Client: My target is RelE/StbE, a bacterial mRNA interferase. Where does my antibody Fv sit on it?

Target sequence: MKKIAYSRDALKTLARMPANTAKLIRSKIEQYAADPASLANNVKALKGMTGVSRLRVGDWRVVFSETGEVISIIKVAPRGNAYD

Starting Fv: VH: QVQLKQSGPGLVQPSQSLSITCTVSGFSLTSYNVHWVRQSPGKGLEWLGVITSKSLAAYNTPFTSRLSINKDNSKSQVFFKMNSLQSNDTAIYYCARELKDGSDVFDYWGQGTLVTVSA VL: DILLTQSPVILSVSPGERVSFSCRASQSVSNKLHWYQQRTNGSPRLLIKYATTSNSGIPSRFSGSGSGTDFTLSINSVESEDIADYYCQQVFSEPITFGAGTKLELK

In silico complex, binder last:
Amino acid sequence: MKKIAYSRDALKTLARMPANTAKLIRSKIEQYAADPASLANNVKALKGMTGVSRLRVGDWRVVFSETGEVISIIKVAPRGNAYD
Amino acid sequence: QVQLKQSGPGLVQPSQSLSITCTVSGFSLTSYNVHWVRQSPGKGLEWLGVITSKSLAAYNTPFTSRLSINKDNSKSQVFFKMNSLQSNDTAIYYCARELKDGSDVFDYWGQGTLVTVSA
Amino acid sequence: DILLTQSPVILSVSPGERVSFSCRASQSVSNKLHWYQQRTNGSPRLLIKYATTSNSGIPSRFSGSGSGTDFTLSINSVESEDIADYYCQQVFSEPITFGAGTKLELK
Repeated sequence: MKKIAYSRDALKTLARMPANTAKLIRSKIEQYAADPASLANNVKALKGMTGVSRLRVGDWRVVFSETGEVISIIKVAPRGNAYD
Repeated sequence: QVQLKQSGPGLVQPSQSLSITCTVSGFSLTSYNVHWVRQSPGKGLEWLGVITSKSLAAYNTPFTSRLSINKDNSKSQVFFKMNSLQSNDTAIYYCARELKDGSDVFDYWGQGTLVTVSA
Repeated sequence: DILLTQSPVILSVSPGERVSFSCRASQSVSNKLHWYQQRTNGSPRLLIKYATTSNSGIPSRFSGSGSGTDFTLSINSVESEDIADYYCQQVFSEPITFGAGTKLELK
């Protein structure tokens, strides 16, 4: 399972949303880190951003990159953002 | 009384791993963020990373690949592990409590752990 | 990264004198600048937060001023217990950075 590193921006966004929503997003990030294939249908590579993908979690999009053994969580954004 | 007490080794061989445990008292790890800072002759005080009250970790970019911060809330312990140490990693390593969530102001510090990486 | 330049490197003063420590940021950090004291063999101690606000339990002889790029820590009457290194810290932009410190010594 790859290490998960959050950006400070992602931490702040998660802290401001309802606790159950933040818990769901975190659990899906952890699921992806343990078993990427289980969430393959929820992951899309972002056009024009090499090595950067988004994970769909309900009304939210988790923008992340993967380098070596690290998953870097760059941003958590609501749907309807440029990261759809 | 807020305290942060650090463990850890003094001497580390090149390419080996460093592990430090920061045991806190007088506050809950579920209510406060804990940061790690090191102090070296070459680079002075250098911020390394944070573990939040919700157990999410963020790292200073140069350290992201080799540093891991974890905690056990029930034991009041924060764990610092850094891999692939070299001589320029010789420093005093501190854990520090953040004053309030999001402030990045450190009101209480551990006593420091001197780590020497042999040549 | 935001560079914090502290000057001078060493301040030598007599007890009872006023002393000022300078910290200059490479770009504006608003009021997100903090000051720490570190005595020999000790850990950093928070003195001033948000440029001007004294932390709880800090003697009134310590004060901070400035905003943006130029910041000053002052001790209006230095005491022997103030022998230490003094560091500024910015938290405006990632990563958090510190100045290189100013050493205060008594004559």

Consultant: Mainly on the target's N-terminal strand and the helix after it, including Lys3, Ala5, Tyr6, Arg8 and Leu11, along with helical Arg26. Numbering is sequential along each chain, not by an antibody scheme. Every structure and binding effect here is computed rather than measured.

Client: The starting Fv is our working design, then. Heavy-chain Asp104, in CDR-H3, forms a salt bridge with target Arg8. Would p.Asp104Gln make a stronger or a weaker candidate?

Consultant: Far weaker, the prediction suggests. No reliable binding arrangement emerges. Glutamine can form hydrogen bonds but has no negative charge, so losing the attraction to arginine is the likely cause.

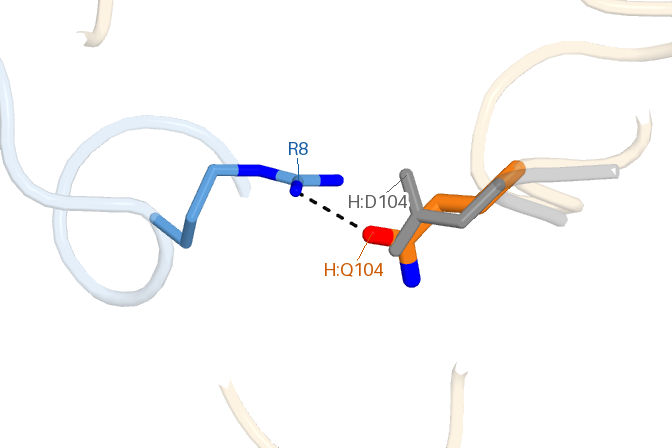
Heavy-chain p.Asp104Gln near target Arg8, with the old side chain gray, the new one orange and target residues blue. Dashes in these pictures mark polar contacts in a single prediction; the discussion ignores those that don't recur across predictions.

Client: Heavy-chain Tyr59, in CDR-H2, rests against target Lys3 and Ala5. Does p.Tyr59Thr enhance affinity over the working design?

Consultant: No, predicted affinity is greatly diminished, and the antibody's placement becomes uncertain. Short, branched threonine probably cannot cover the stretch of strand that the aromatic ring spans.

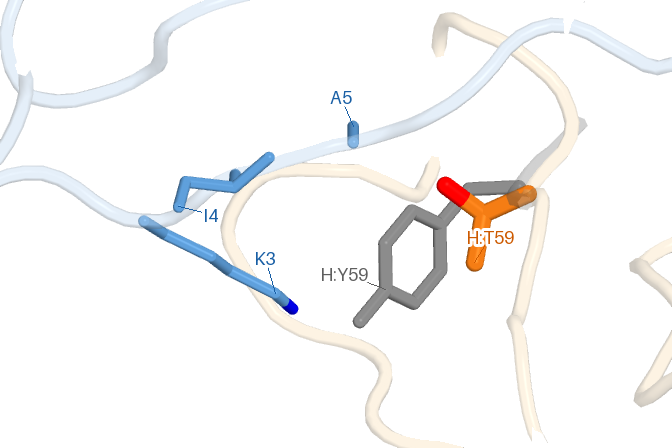
Heavy-chain p.Tyr59Thr beside target Lys3, Ile4 and Ala5.

Client: In the same loop, heavy-chain Leu56 nestles among target Tyr6, Leu11 and Arg26. Is the p.Leu56Ser variant predicted to be the better binder?

Consultant: No, predicted far worse, with no dependable picture of the complex. A ring, a leucine and an arginine's aliphatic stem make a largely nonpolar patch, which serine is probably too small to fill.

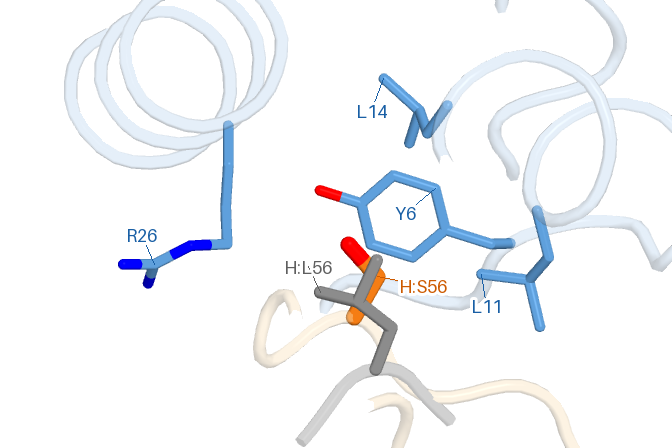
Heavy-chain p.Leu56Ser among target Tyr6, Leu11, Leu14 and Arg26.

Client: Back at heavy-chain Tyr59, over target Lys3 and Ala5, does p.Tyr59Pro improve binding, or is it a liability?

Consultant: It's a predicted liability. Proline still meets Ala5 but loses Lys3. Heavy-chain Ala58 gains contact with target Leu11, and light-chain Glu94 a salt bridge to target Lys12, yet these apparently don't compensate. As with threonine, the tyrosine's reach seems to be missed.

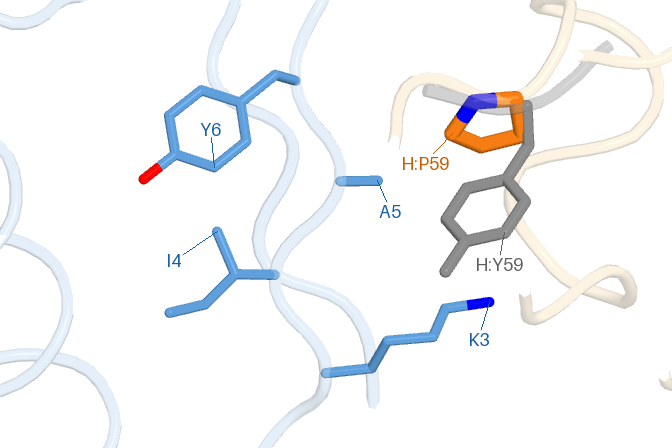
Heavy-chain p.Tyr59Pro alongside target Lys3, Ile4, Ala5 and Tyr6.

Client: Heavy-chain Thr52, also in CDR-H2, leans on target Leu11. Does p.Thr52Tyr do anything to binding at all?

Consultant: Yes, it sharply weakens predicted binding. The new contacts can't be trusted, but I suspect a large ring doesn't fit where compact threonine meets the target's helix.

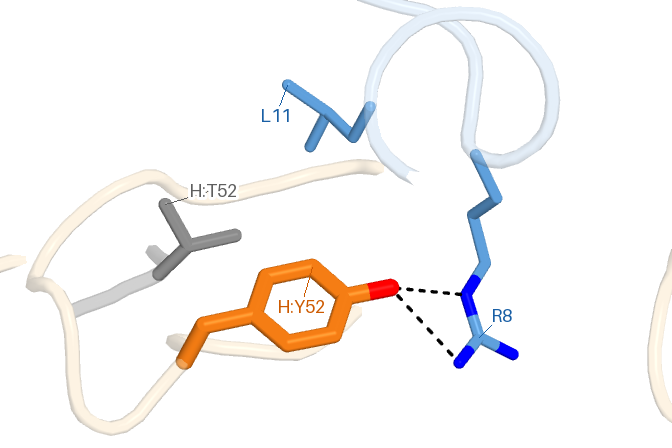
Heavy-chain p.Thr52Tyr near target Arg8 and Leu11.

Client: Would heavy-chain p.Leu56Pro, replacing the leucine against target Tyr6, Leu11 and Arg26, give a stronger or a weaker candidate?

Consultant: Much weaker, by prediction, and without a well-defined complex. Being nonpolar is apparently not enough: proline lacks leucine's reach, and its ring may also distort the loop's backbone.

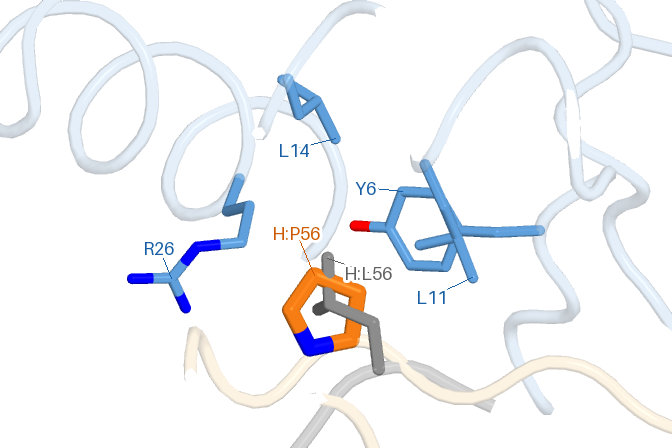
Heavy-chain p.Leu56Pro with target Tyr6, Leu11, Leu14 and Arg26.

Client: Heavy-chain Val34, in CDR-H1, makes no lasting contact with the target. Does the p.Val34Ile variant show enhanced affinity?

Consultant: No, computed affinity is comparable, so valine stays. Isoleucine doesn't engage the target either, and one extra carbon seems easily accommodated.

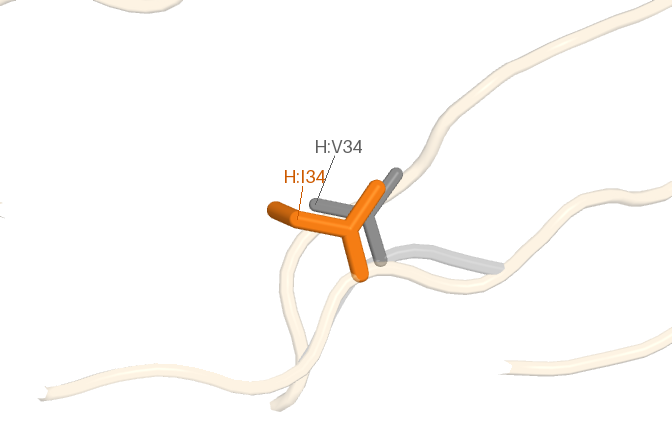
Heavy-chain p.Val34Ile, with no target residue close enough to draw.

Client: Heavy-chain Ala57, in CDR-H2, shares a backbone-to-backbone hydrogen bond with target Tyr6. Is p.Ala57Phe predicted to bind better?

Consultant: No, predicted far worse, although that bond survives. Heavy-chain Tyr59 loses target Ala5, while heavy-chain Leu56 and Thr64 pick up target Leu14 and Val70, respectively, and the heavy-chain Gly102 backbone bonds to target Lys12. The ring may shift the fit along the strand, but the contacts don't readily explain so large a drop.

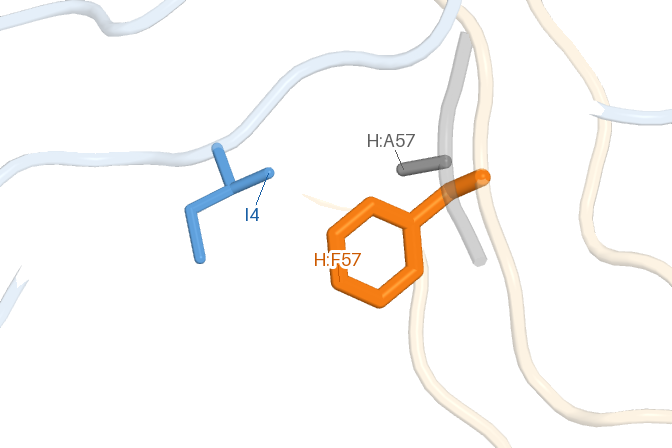
Heavy-chain p.Ala57Phe next to target Ile4.

Client: What about heavy-chain p.Thr52Phe, at the threonine touching target Leu11? An improvement or a liability?

Consultant: A severe liability in the prediction, leaving no convincing placement. Phenylalanine fares like tyrosine here, which points to ring bulk, rather than tyrosine's hydroxyl, as the trouble.

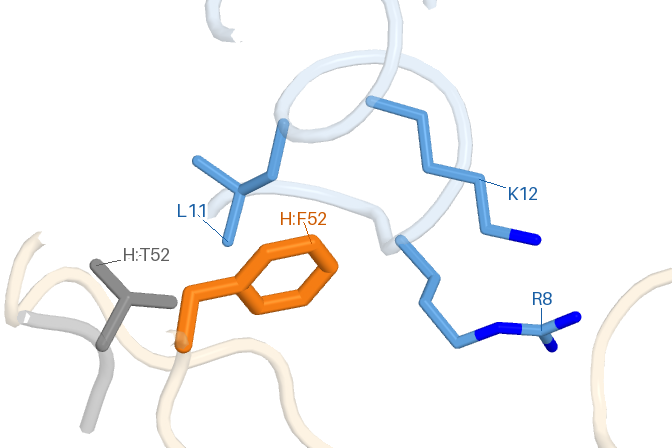
Heavy-chain p.Thr52Phe near target Arg8, Leu11 and Lys12.

Client: Heavy-chain Phe106, in CDR-H3, has no consistent contact with the target. Does p.Phe106Met affect binding at all?

Consultant: Yes, it strengthens predicted binding, and this variant becomes the working design. Methionine makes no steady contact itself, but heavy-chain Asp104 adds a salt bridge to target Lys12. The backbones of heavy-chain Gly102 and light-chain Val91 also gain hydrogen bonds to target Lys12 and Arg8, respectively. A more flexible side chain may let the neighbouring loops settle around these basic residues.

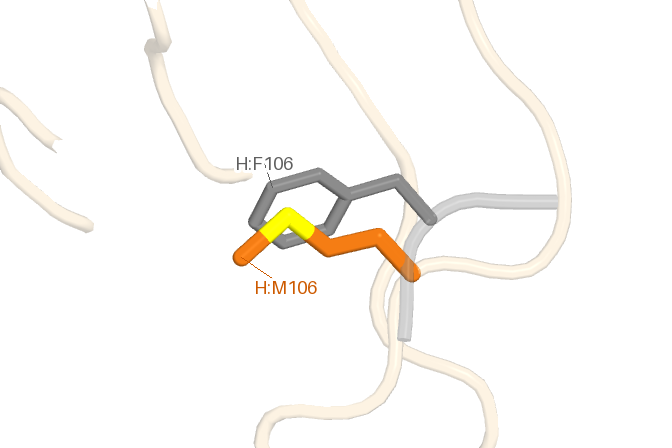
Heavy-chain p.Phe106Met, with no target residue within drawing range.

Client: Consider heavy-chain p.Ser55Gly and p.Asp101Gly together with light-chain p.Asn55Glu. The serine, in CDR-H2, grazes target Arg26; the aspartate, in CDR-H3, brushes target Ala15; the asparagine, in CDR-L2, has no regular target partner. Stronger or weaker candidate?

Consultant: Stronger, the prediction suggests, and all three are carried forward. Heavy-chain Gly55 still only skims Arg26, while heavy-chain Gly101 and light-chain Glu55 hold no steady contact. The glycines might ease loop turns, but the contacts don't explain the gain, and no single substitution can take the credit.

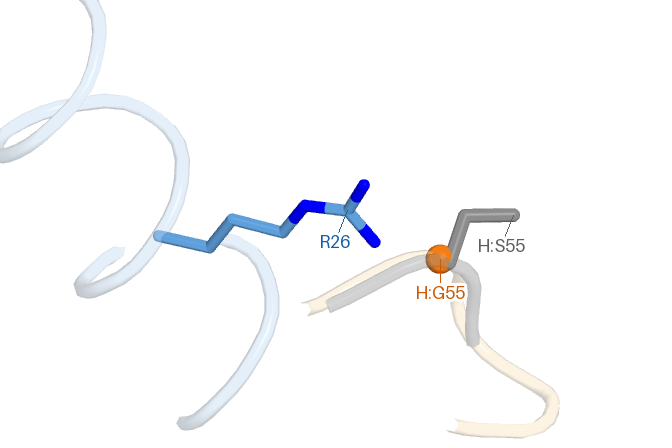
Heavy-chain p.Ser55Gly beside target Arg26.

Client: Light-chain Thr53, in CDR-L2, doesn't consistently touch the target. Does p.Thr53Ser enhance affinity over this working design?

Consultant: No, expected affinity is comparable, and threonine is kept. Serine likewise finds no stable target partner, so the missing methyl group probably matters little.

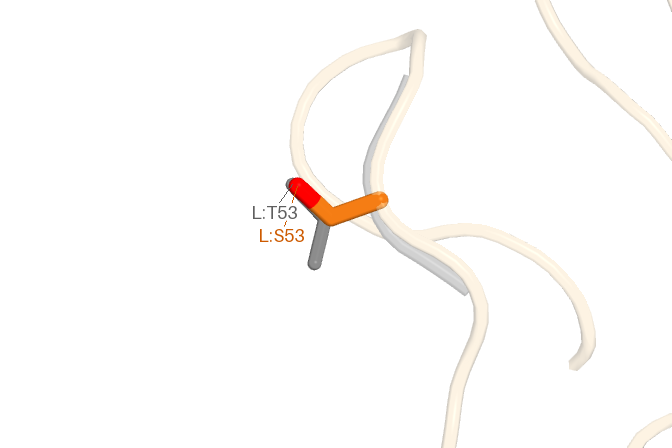
Light-chain p.Thr53Ser, with no target residue near enough to show.

Client: Heavy-chain p.Leu56Asp puts a charge where leucine meets target Tyr6, Leu11 and Arg26. Is that predicted to be the better binder?

Consultant: No, predicted worse. Aspartate touches all three and forms a salt bridge with Arg26, but lies near the like charge of target Glu30. Heavy-chain Lys54 now rests against Arg26 instead of bonding to it, and heavy-chain Gly102 loses its bond to target Lys12. Repulsion and the cost of burying a charge probably outweigh the new bridge.

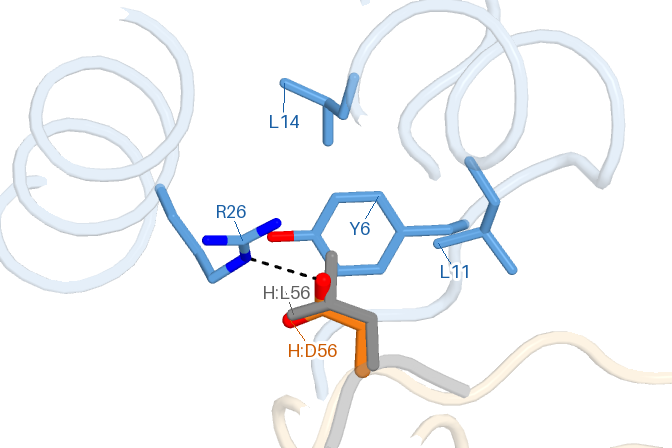
Heavy-chain p.Leu56Asp amid target Tyr6, Leu11, Leu14 and Arg26.

Client: In the working design, heavy-chain Lys54 of CDR-H2 hydrogen-bonds to target Arg26 through its backbone. Does p.Lys54Asp improve binding, or is it a liability?

Consultant: Neither; it's predicted to be neutral, so lysine remains. Aspartate keeps the same bond. Because that contact uses the main chain, even reversing the side chain's charge seems to make little difference.

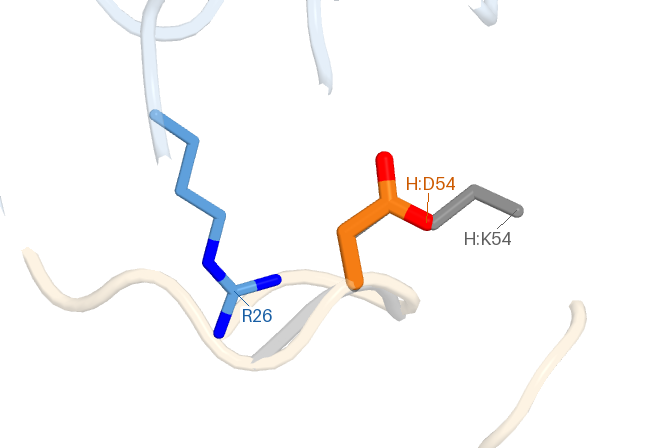
Heavy-chain p.Lys54Asp next to target Arg26.

Client: Heavy-chain Asp104 now forms salt bridges with both target Arg8 and Lys12. Does p.Asp104Tyr do anything to binding?

Consultant: Yes, it greatly weakens modelled binding, and the complex can't be positioned with confidence. Tyrosine adds bulk and, like glutamine, removes the charge, reinforcing the inference that this spot needs an acid.

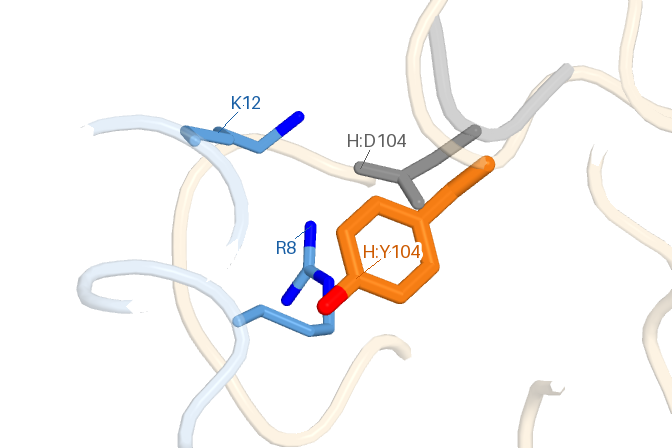
Heavy-chain p.Asp104Tyr laid onto the earlier design's pose, with target Arg8 and Lys12.

Client: Light-chain Pro95, in CDR-L3, makes only glancing contact with target Arg8. Would p.Pro95Asn be a stronger or a weaker candidate?

Consultant: Far stronger, by prediction, so it joins the working design. Asparagine has no persistent target contact, but the backbones of light-chain Ser93 and Glu94 gain hydrogen bonds to Arg8, and Glu94 also bonds to the backbone of target Asp9. Releasing proline's constraint plausibly lets the loop turn its carbonyls toward the arginine.

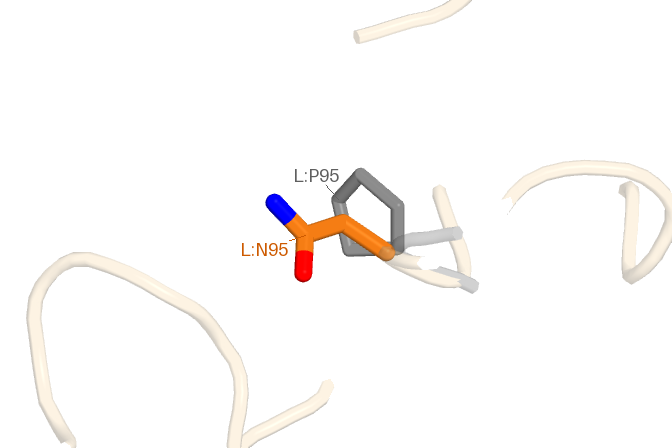
Light-chain p.Pro95Asn, with no target residue close enough to appear.

Client: Which design comes out best overall?

Consultant: The one combining heavy-chain p.Ser55Gly, p.Asp101Gly and p.Phe106Met with light-chain p.Asn55Glu and p.Pro95Asn. It is predicted to bind far better than the start, with a confidently modelled interface.

Its sequence is: VH: QVQLKQSGPGLVQPSQSLSITCTVSGFSLTSYNVHWVRQSPGKGLEWLGVITSKGLAAYNTPFTSRLSINKDNSKSQVFFKMNSLQSNDTAIYYCARELKGGSDVMDYWGQGTLVTVSA VL: DILLTQSPVILSVSPGERVSFSCRASQSVSNKLHWYQQRTNGSPRLLIKYATTSESGIPSRFSGSGSGTDFTLSINSVESEDIADYYCQQVFSENITFGAGTKLELK

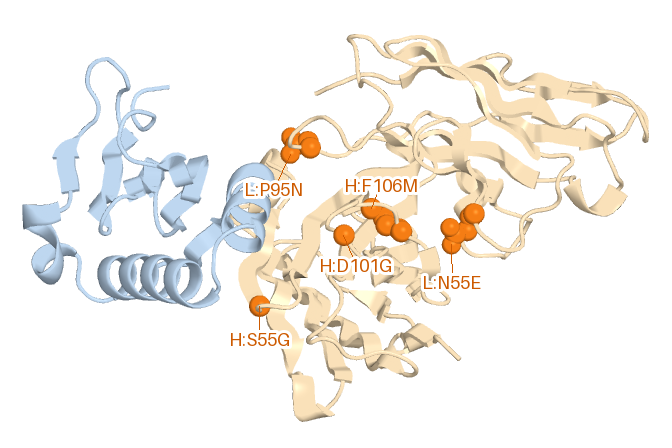
The whole final complex, target pale blue and binder pale orange, with side chains that differ from the start as orange spheres.

Client: So what does this target want from a binder?

Consultant: Around target Arg8 and Lys12, the predictions favor negative charge and backbone hydrogen bonds. Heavy-chain Asp104 pairs with both, and heavy-chain Gly102 bonds to Lys12. The backbones of light-chain Val91, Ser93 and Glu94 hold Arg8, while heavy-chain Trp47 and light-chain Ile96 lie against it.

Along the target's strand and the patch around its Leu11, they favor the original heavy-chain side chains: compact Thr52, aliphatic Leu56, small Ala57 and aromatic Tyr59. Heavy-chain backbone bonds complete that surface, from Lys54 to target Arg26, Ala57 to target Tyr6, and framework Thr64 and Leu67 to target Lys3.

Predicted gains come from loop positions with little direct contact, notably heavy-chain Met106 and light-chain Asn95, which seem to help their neighbours engage. In the heavy chain, the predictions argue against aromatic rings at 52 or 57, a smaller or acidic residue at 56, a short side chain at 59, and losing the charge at 104.